A tryptophan in a loop between helices is the landmark of this binding site. It belongs to a WXG100 family type VII secretion target from Micrococcales, whose helices present a long, largely nonpolar surface bordered by polar side chains. The binder is a 68-residue minibinder made of two helices and a connecting loop.

Target sequence: MSNVLGMDIAAARDLVRVMNVDADSITQITSRLTQQLQSTPWYGPDAQRFNADWTGQYVPALQRVVEALQANAAALAQQADDQETASS

Starting binder sequence: QNEEIAEDLEEYAEGVAEIIDAMFKLIEPVEKSGDDPEAAEKLIKKLRAAAKLLKKVYEEILEAAKAQ

Computed backbone of the complex, before any changes:
């Protein structure tokens, strides 16, 4: 019932939590893999190409997803707070 | 609002999926390339683990988009 009608404040706050957890997960995965690439003796043209793409393209793309998740989580949290205030 | 959030989440999920695909394409070159097979094996395990975790994140974002 509550998950299909208007804003379900509890469901919205659950989504906020999920988005923030997922943003943190992406950040940790990105950091760990960057560290492993730096510490792995993997050489040659394929290694050079992937390392360039990883640092120049994929990391920034993942960081934009992280920032977008965090921004959407913050906006939704504000909407949930506003809705709760309007309802009290 | 909910429609706008759903569209945004779908875009984010697509971005994550593209990165996952790129990571899987890396496994074969790493497997064939190393001076140090033990270090290469560790990197491959980390790539597979990272891709699996990103896939779970992708699925959660996509499910959240569909629930909106």
């Amino acid at each position: 019932m509550s998950n299909v009608l208007g804003m379900d404040i509890a469901a919205a706050r659950d989504l906020v939590r999920v988005m923030n957890v997922d943003a943190d997960s992406i950040t940790q995965i990105t950091s760990r893999l960057t560290q492993q690439l730096q510490s792995t003796p993997w050489y040659g043209p394929d290694a050079q190409r992937f390392n360039a793409d990883w640092t120049g393209q994929y990391v920034p793309a993942l960081q934009r997803v992280v920032e977008a998740l965090q921004a959407n989580a913050a906006a939704l949290a504000q909407q949930a707070d506003d809705q709760e205030t309007a309802s009290s | 609002q909910n429609e706008e959030i759903a569209e945004d989440l779908e875009e984010y999920a697509e971005g994550v999926a593209e990165i996952i695909d790129a990571m899987f394409k890396l496994i074969e070159p790493v497997e064939k390339s190393g001076d140090d097979p033990e270090a290469a094996e560790k990197l491959i395990k980390k790539l597979r683990a990272a891709a699996k975790l990103l896939k779970k994140v992708y699925e959660e974002i996509l499910e959240a988009a569909k629930a909106q």

Trp42 and its neighbours Pro41 and Tyr43 mark one end of the target's site, Ile29, Leu33 and Tyr58 its middle, and Met19 and Leu76 its far end. Each mutant is made from the best design so far, the incumbent, and compared with it. All structures and all verdicts on binding come from computation, and none from measurement.

## Mutant 1: position 36

The variant with lysine in place of Asp36 is predicted to bind far less avidly than the incumbent, the starting design. The aspartate lies in the binder's loop and only grazes target Pro41. With its charge reversed, the binder has no reliable placement on the target, a loss that so slight a contact does not explain.

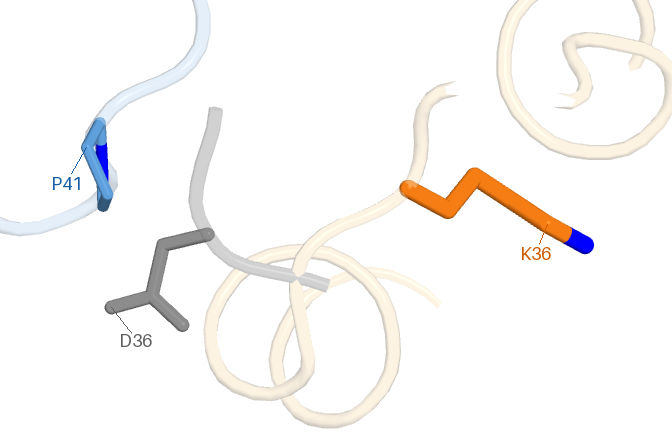
Lysine (orange) in place of Asp36 (gray) is laid onto the earlier design's pose, with target Pro41 in blue. The close-ups each come from a single predicted structure, whose polar contacts are dashed; a bond that most other predictions lack is treated as absent in the text.

## Mutant 2: positions 33 and 60

With valine in place of Ser33 and asparagine in place of Glu60, predicted binding worsens sharply. In the incumbent, the serine hydrogen-bonds to target Trp42, while the glutamate lies against the like-charged target Asp22. A valine side chain cannot make that hydrogen bond, which may matter, but the mutant's pose is uncertain and neither substitution can be singled out.

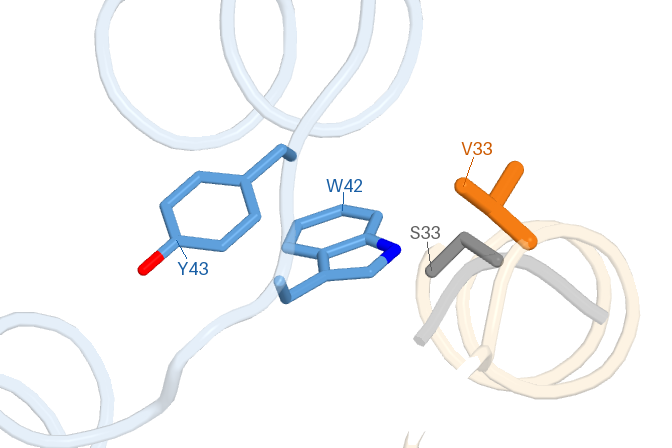
Valine in place of Ser33 is laid onto the earlier pose beside target Trp42 and Tyr43.

## Mutant 3: positions 53 and 60

With phenylalanine in place of both Leu53 and Glu60, the binder is expected to hold the target much less firmly. The original residues, both on the second helix, rest against target Ile29 and Asp22 respectively. Two rigid aromatic rings may be hard to accommodate there, although no dependable model of the complex emerges to show it.

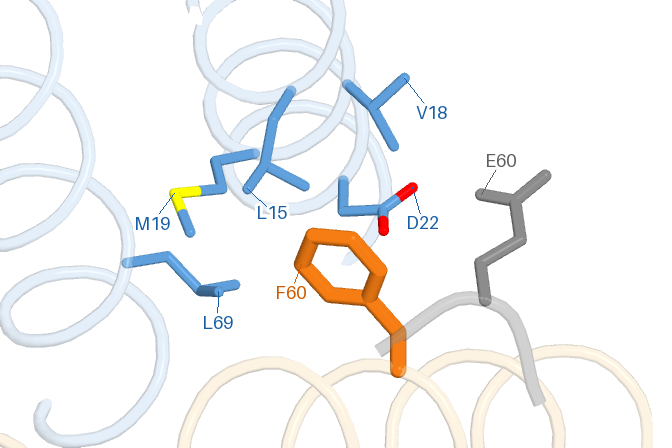
Phenylalanine in place of Glu60 is shown with target Leu15, Val18, Met19, Asp22 and Leu69.

## Mutant 4: positions 43 and 60

With valine in place of Leu43 and lysine in place of Glu60, the modelled complex seems far more loosely bound. The leucine packs against target Leu37 and Thr40, which a shorter valine might not reach. Lysine could in principle pair with target Asp22, but the binder finds no convincing pose in which to judge that pairing.

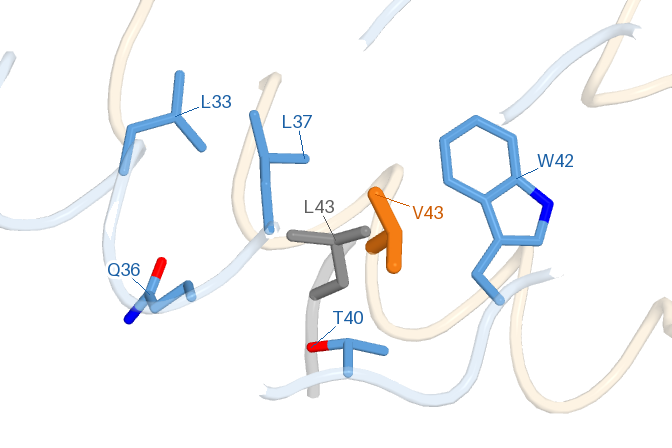
Valine in place of Leu43 is shown with target Leu33, Gln36, Leu37, Thr40 and Trp42.

## Mutant 5: position 60

The variant with arginine in place of Glu60 is predicted to bind much less avidly than the incumbent. A positive charge beside target Asp22 would seem to turn repulsion into attraction, yet the binder can no longer be placed with confidence. Since this substitution stands alone, it shows that reversing the charge is not enough to improve this design. Arginine's bulk may be the obstacle.

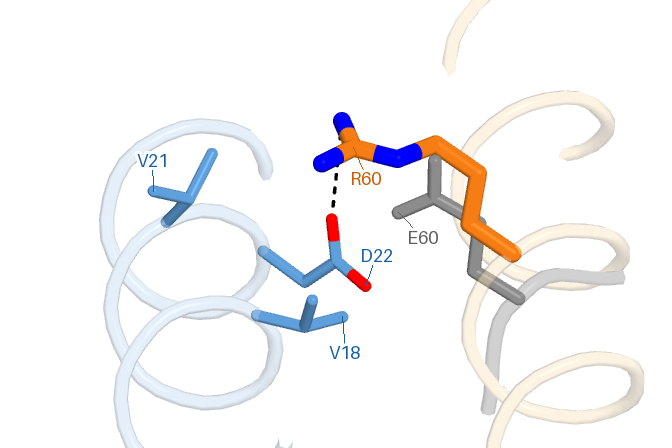
Arginine in place of Glu60 is shown with target Val18, Val21 and Asp22.

## Mutant 6: positions 16 and 60

With alanine in place of Val16 and leucine in place of Glu60, computed binding worsens greatly. The valine, on the first helix, lightly brushes target Ile26 and Val65. Alanine offers less nonpolar surface, and leucine offers no polar partner to target Asp22. Either could be costly, but the mutant's geometry is too uncertain to say.

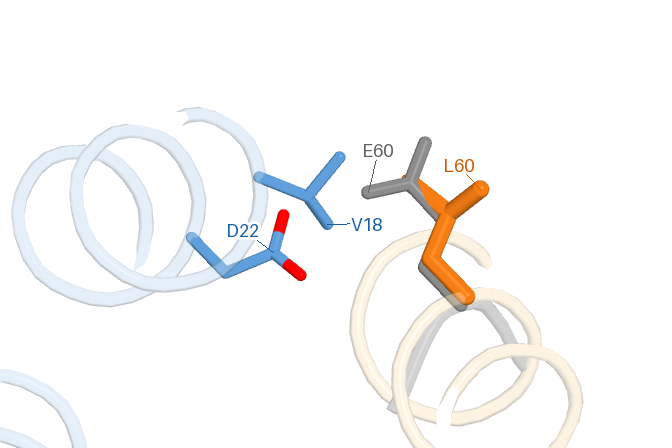
Leucine in place of Glu60 is laid onto the earlier pose beside target Val18 and Asp22.

## Mutant 7: positions 43 and 61

With threonine in place of Leu43 and arginine in place of Ile61, the binder is predicted to grip the target far less firmly. The leucine meets target Leu37 and Thr40, and the isoleucine just reaches target Asp22 and Leu69. Both substitutions make the second helix's binding face more polar, a plausible reason why no clear pose survives.

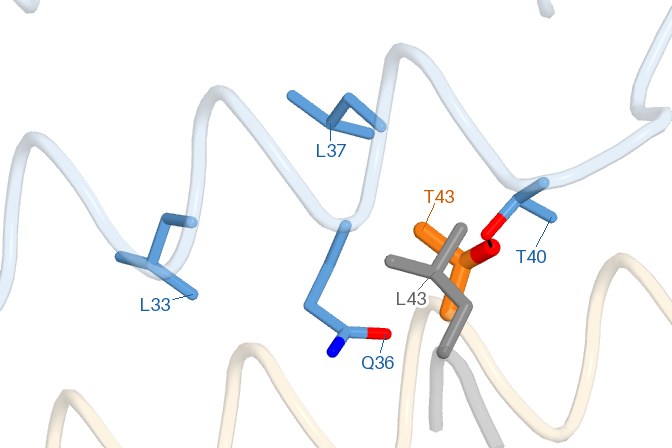
Threonine in place of Leu43 is shown with target Leu33, Gln36, Leu37 and Thr40.

## Mutant 8: position 54

With valine in place of Leu54, the computed complex seems much more loosely bound. The leucine sits against target Ile29, whereas the mutant has no trustworthy placement. Valine is shorter and less suited to a helix, but so large a response to one carbon also suggests that the starting design, still the incumbent, has little margin.

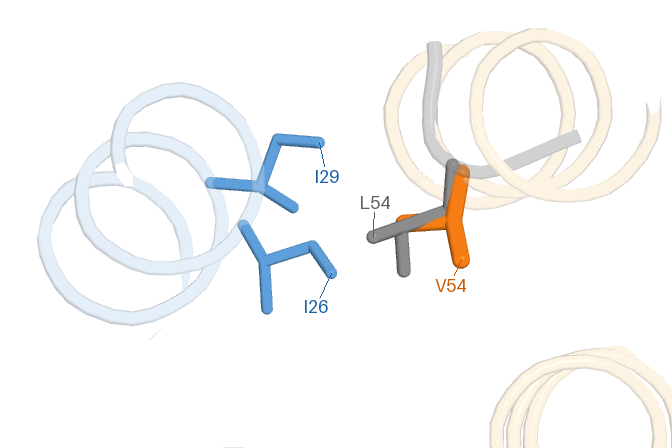
Valine in place of Leu54 is shown with target Ile26 and Ile29.

## Mutant 9: positions 19 and 34

The variant with leucine in place of Ile19 and serine in place of Gly34 is expected to bind far less avidly than the incumbent. The isoleucine nestles against target Tyr58 and Leu62, while the loop glycine has no lasting contact. Altered branching might spoil the packing, or serine might restrict the loop. The pose is too doubtful to separate these possibilities.

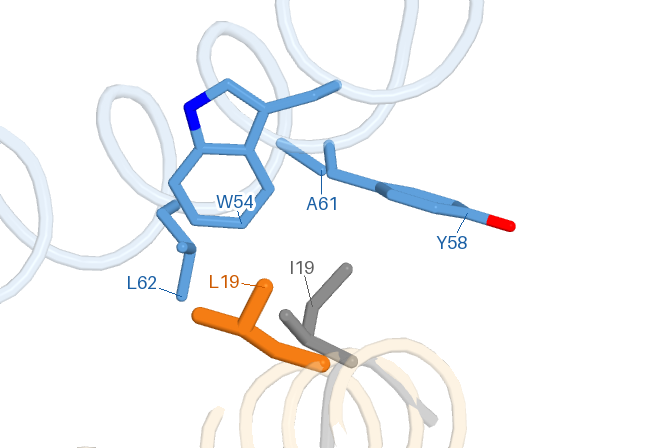
Leucine in place of Ile19 is laid onto the earlier pose among target Trp54, Tyr58, Ala61 and Leu62.

## Mutant 10: position 26

With valine in place of Leu26, predicted binding improves greatly. This first-helix position packs against target Trp42 and Phe50 both before and after, so the contact changes lie elsewhere. Binder Met23 gains target Trp54, and binder Ala50 gains target Ile29. Binder Tyr12 shifts from target Leu69 to Val65 and loses its hydrogen bond to target Asn72, while binder Asp35 leaves target Tyr43.

A reasonable inference is that the shorter side chain fits the two aromatic rings better and lets the helices settle along the site. This mutant becomes the incumbent.

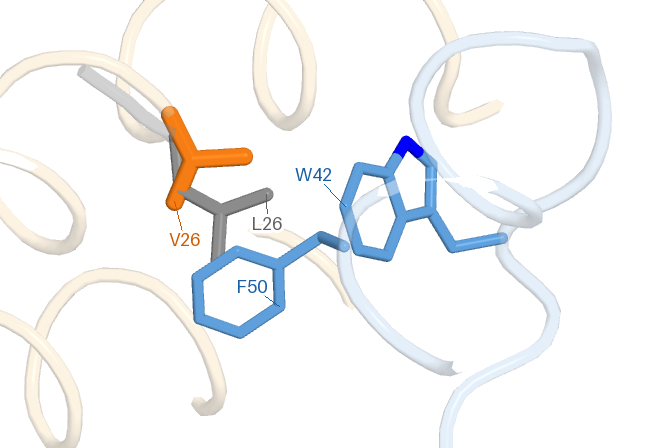
Valine in place of Leu26 is shown with target Trp42 and Phe50.

## Mutant 11: positions 16 and 39

With leucine in place of Val16 and serine in place of Ala39, the binder is predicted to hold the target about as firmly as before. Leucine keeps the contact with target Val65, and serine touches target Thr40 as well as Pro41. Binder Gln1, Ile5 and Glu18 pick up target Gln79, Leu76 and Gln57 respectively. The added contacts bring no clear advantage, and neither substitution is kept.

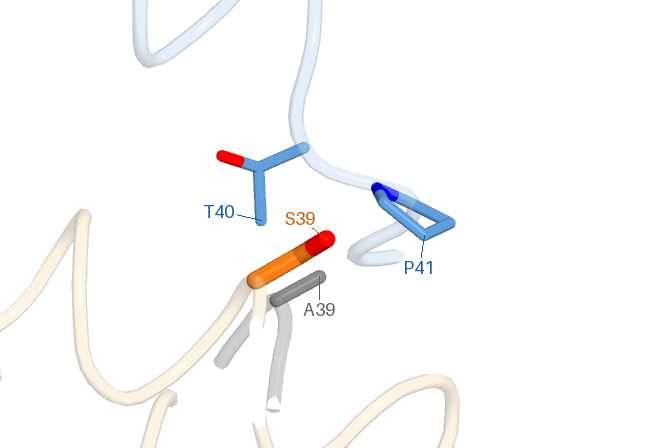
Serine in place of Ala39 is shown with target Thr40 and Pro41.

## Mutant 12: positions 50 and 64

With serine in place of Ala50 and valine in place of Ala64, the modelled complex seems more tightly bound. Binder Ala50 packs against target Ile29, whereas the serine only skims Ile29 and Leu33. Binder Ala64 touches target Leu15, and the larger valine meets target Met19, which may fill that nonpolar patch better.

Elsewhere, binder Met23 gains target Leu33, and binder Asp35 returns to target Tyr43 and hydrogen-bonds to its backbone. Binder Leu53 and Leu54 lose target Ser25 and Leu62 respectively. The credit cannot be divided, and both substitutions join Val26 in the new incumbent.

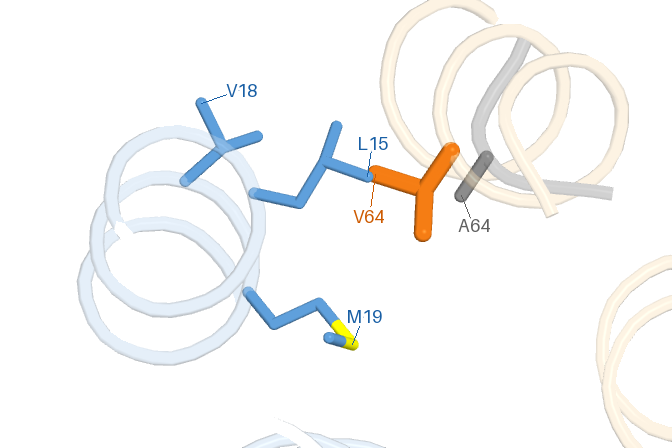
Valine in place of Ala64 is shown with target Leu15, Val18 and Met19.

## Mutant 13: positions 12 and 60

The variant with alanine in place of Tyr12 and serine in place of Glu60 is predicted to bind more avidly than the incumbent. The tyrosine spreads over target Arg64, Val65 and Ala68, of which alanine retains only Val65. The glutamate lies against target Val18 and Asp22, and serine replaces the like-charge encounter with a hydrogen bond to Asp22.

Binder Asn2 and Asp8 gain hydrogen bonds to target Gln79 and Asn72, and binder Ile5 meets target Leu76, although binder Ala67 loses target Leu15. The smaller side chains may let this end of the binder seat more closely. Both are carried forward, their separate contributions unknown.

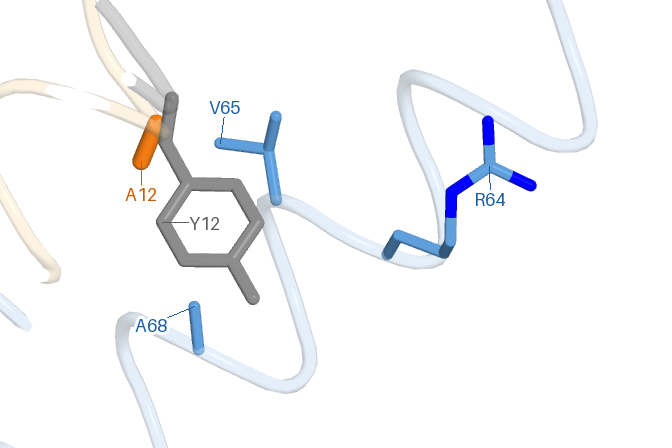
Alanine in place of Tyr12 is shown with target Arg64, Val65 and Ala68.

## Mutant 14: position 19

With glutamate in place of Ile19, computed binding worsens sharply. Glutamate keeps the contacts with target Tyr58 and Leu62 and adds target Ala61. Binder Ala67 regains target Leu15, while binder Pro29 loses target Asp46. The likely cost is chemical, since a carboxylate in this nonpolar setting gives up water without finding a countercharge. The incumbent keeps its isoleucine.

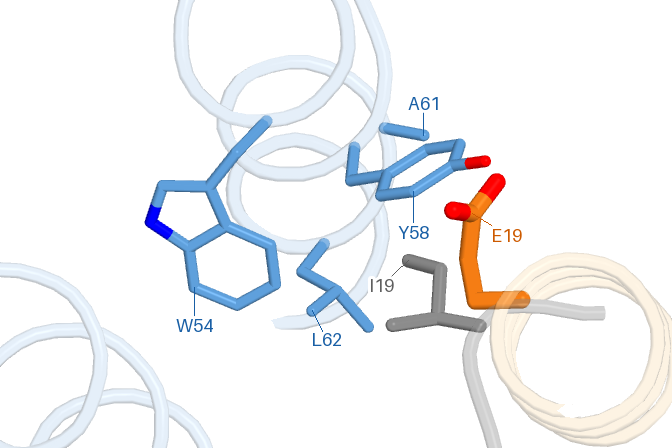
Glutamate in place of Ile19 is shown with target Trp54, Tyr58, Ala61 and Leu62.

## Mutant 15: positions 53 and 68

With lysine in place of Leu53 and methionine in place of Gln68, the binder is expected to hold the target about as firmly as the incumbent does. Lysine still rests on target Ile29, presumably through its hydrocarbon stem. The terminal glutamine scarcely reaches target Leu15 and Leu76, whereas methionine packs against both and against target Met7. Binder Asn2 moves its hydrogen bond from target Gln79 to the backbone of target Leu5. The effects may be small or may cancel, and the incumbent stays.

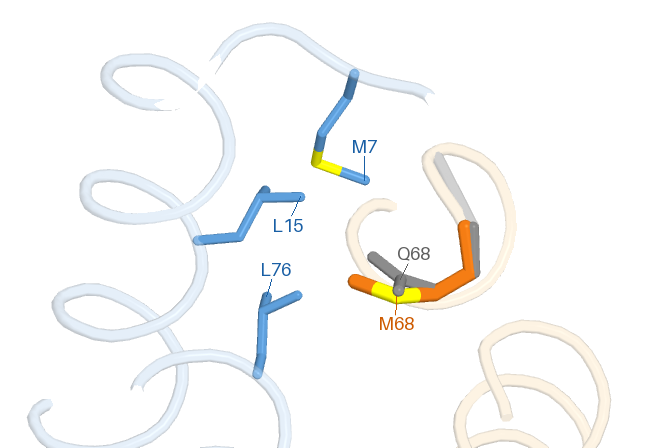
Methionine in place of Gln68 is shown with target Met7, Leu15 and Leu76.

## Mutant 16: position 22

With leucine in place of Ala22, the modelled complex seems more loosely bound. The alanine, on the first helix, sits against target Tyr58, and leucine reaches target Phe50 as well. Despite that extra contact, its bulk may hold the helix away from the aromatic surface. The substitution is dropped.

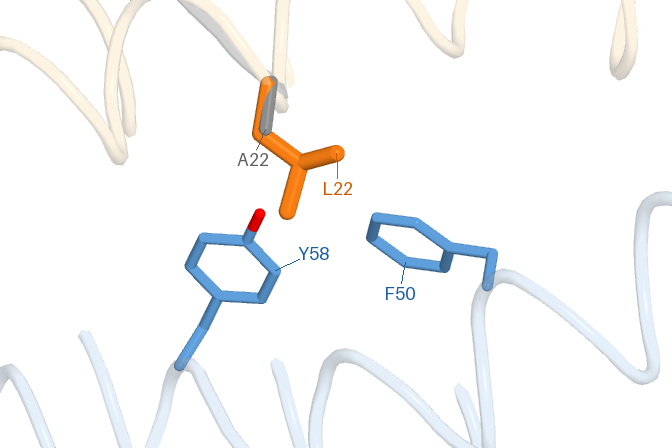
Leucine in place of Ala22 is shown with target Phe50 and Tyr58.

## What the predictions favor

The best design overall is mutant 13, predicted to bind far better than the start and modelled with a confident interface. It carries alanine in place of Tyr12, valine in place of Leu26 and Ala64, and serine in place of Ala50 and Glu60.

Final binder sequence: QNEEIAEDLEEAAEGVAEIIDAMFKVIEPVEKSGDDPEAAEKLIKKLRASAKLLKKVYESILEVAKAQ

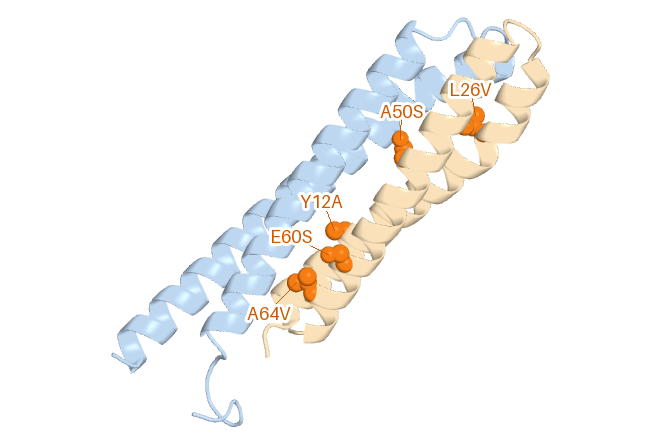
The whole final complex has the target in pale blue and the binder in pale orange, with side chains that differ from the start as orange spheres.

The predictions favor a nonpolar binding face of modest bulk. On the binder's first helix, the clearest preferences are valine at 26 against target Trp42 and Phe50, alanine at 22 against target Tyr58, and isoleucine at 19 against target Tyr58 and Leu62. On the second, the retained leucines at 43, 47, 53 and 54 cover the target from Ile29 to Trp42. Binder Val64, on target Leu15, Val18 and Met19, is favored together with Ser50, and the small Ala12 together with Ser60.

Polar side chains secure the margins, with binder Asn2, Asp8, Asp35 and Ser60 hydrogen-bonding to target Gln79, Asn72, the Tyr43 backbone and Asp22 respectively. The predictions argue against a negative charge at binder position 19 and against leucine's bulk at 22 or 26. They also disfavor lysine at 36, valine at 54 and arginine at 60, though those warnings come from an apparently fragile starting design. On this target, suitable size and chemistry appear to count for more than extra contacts.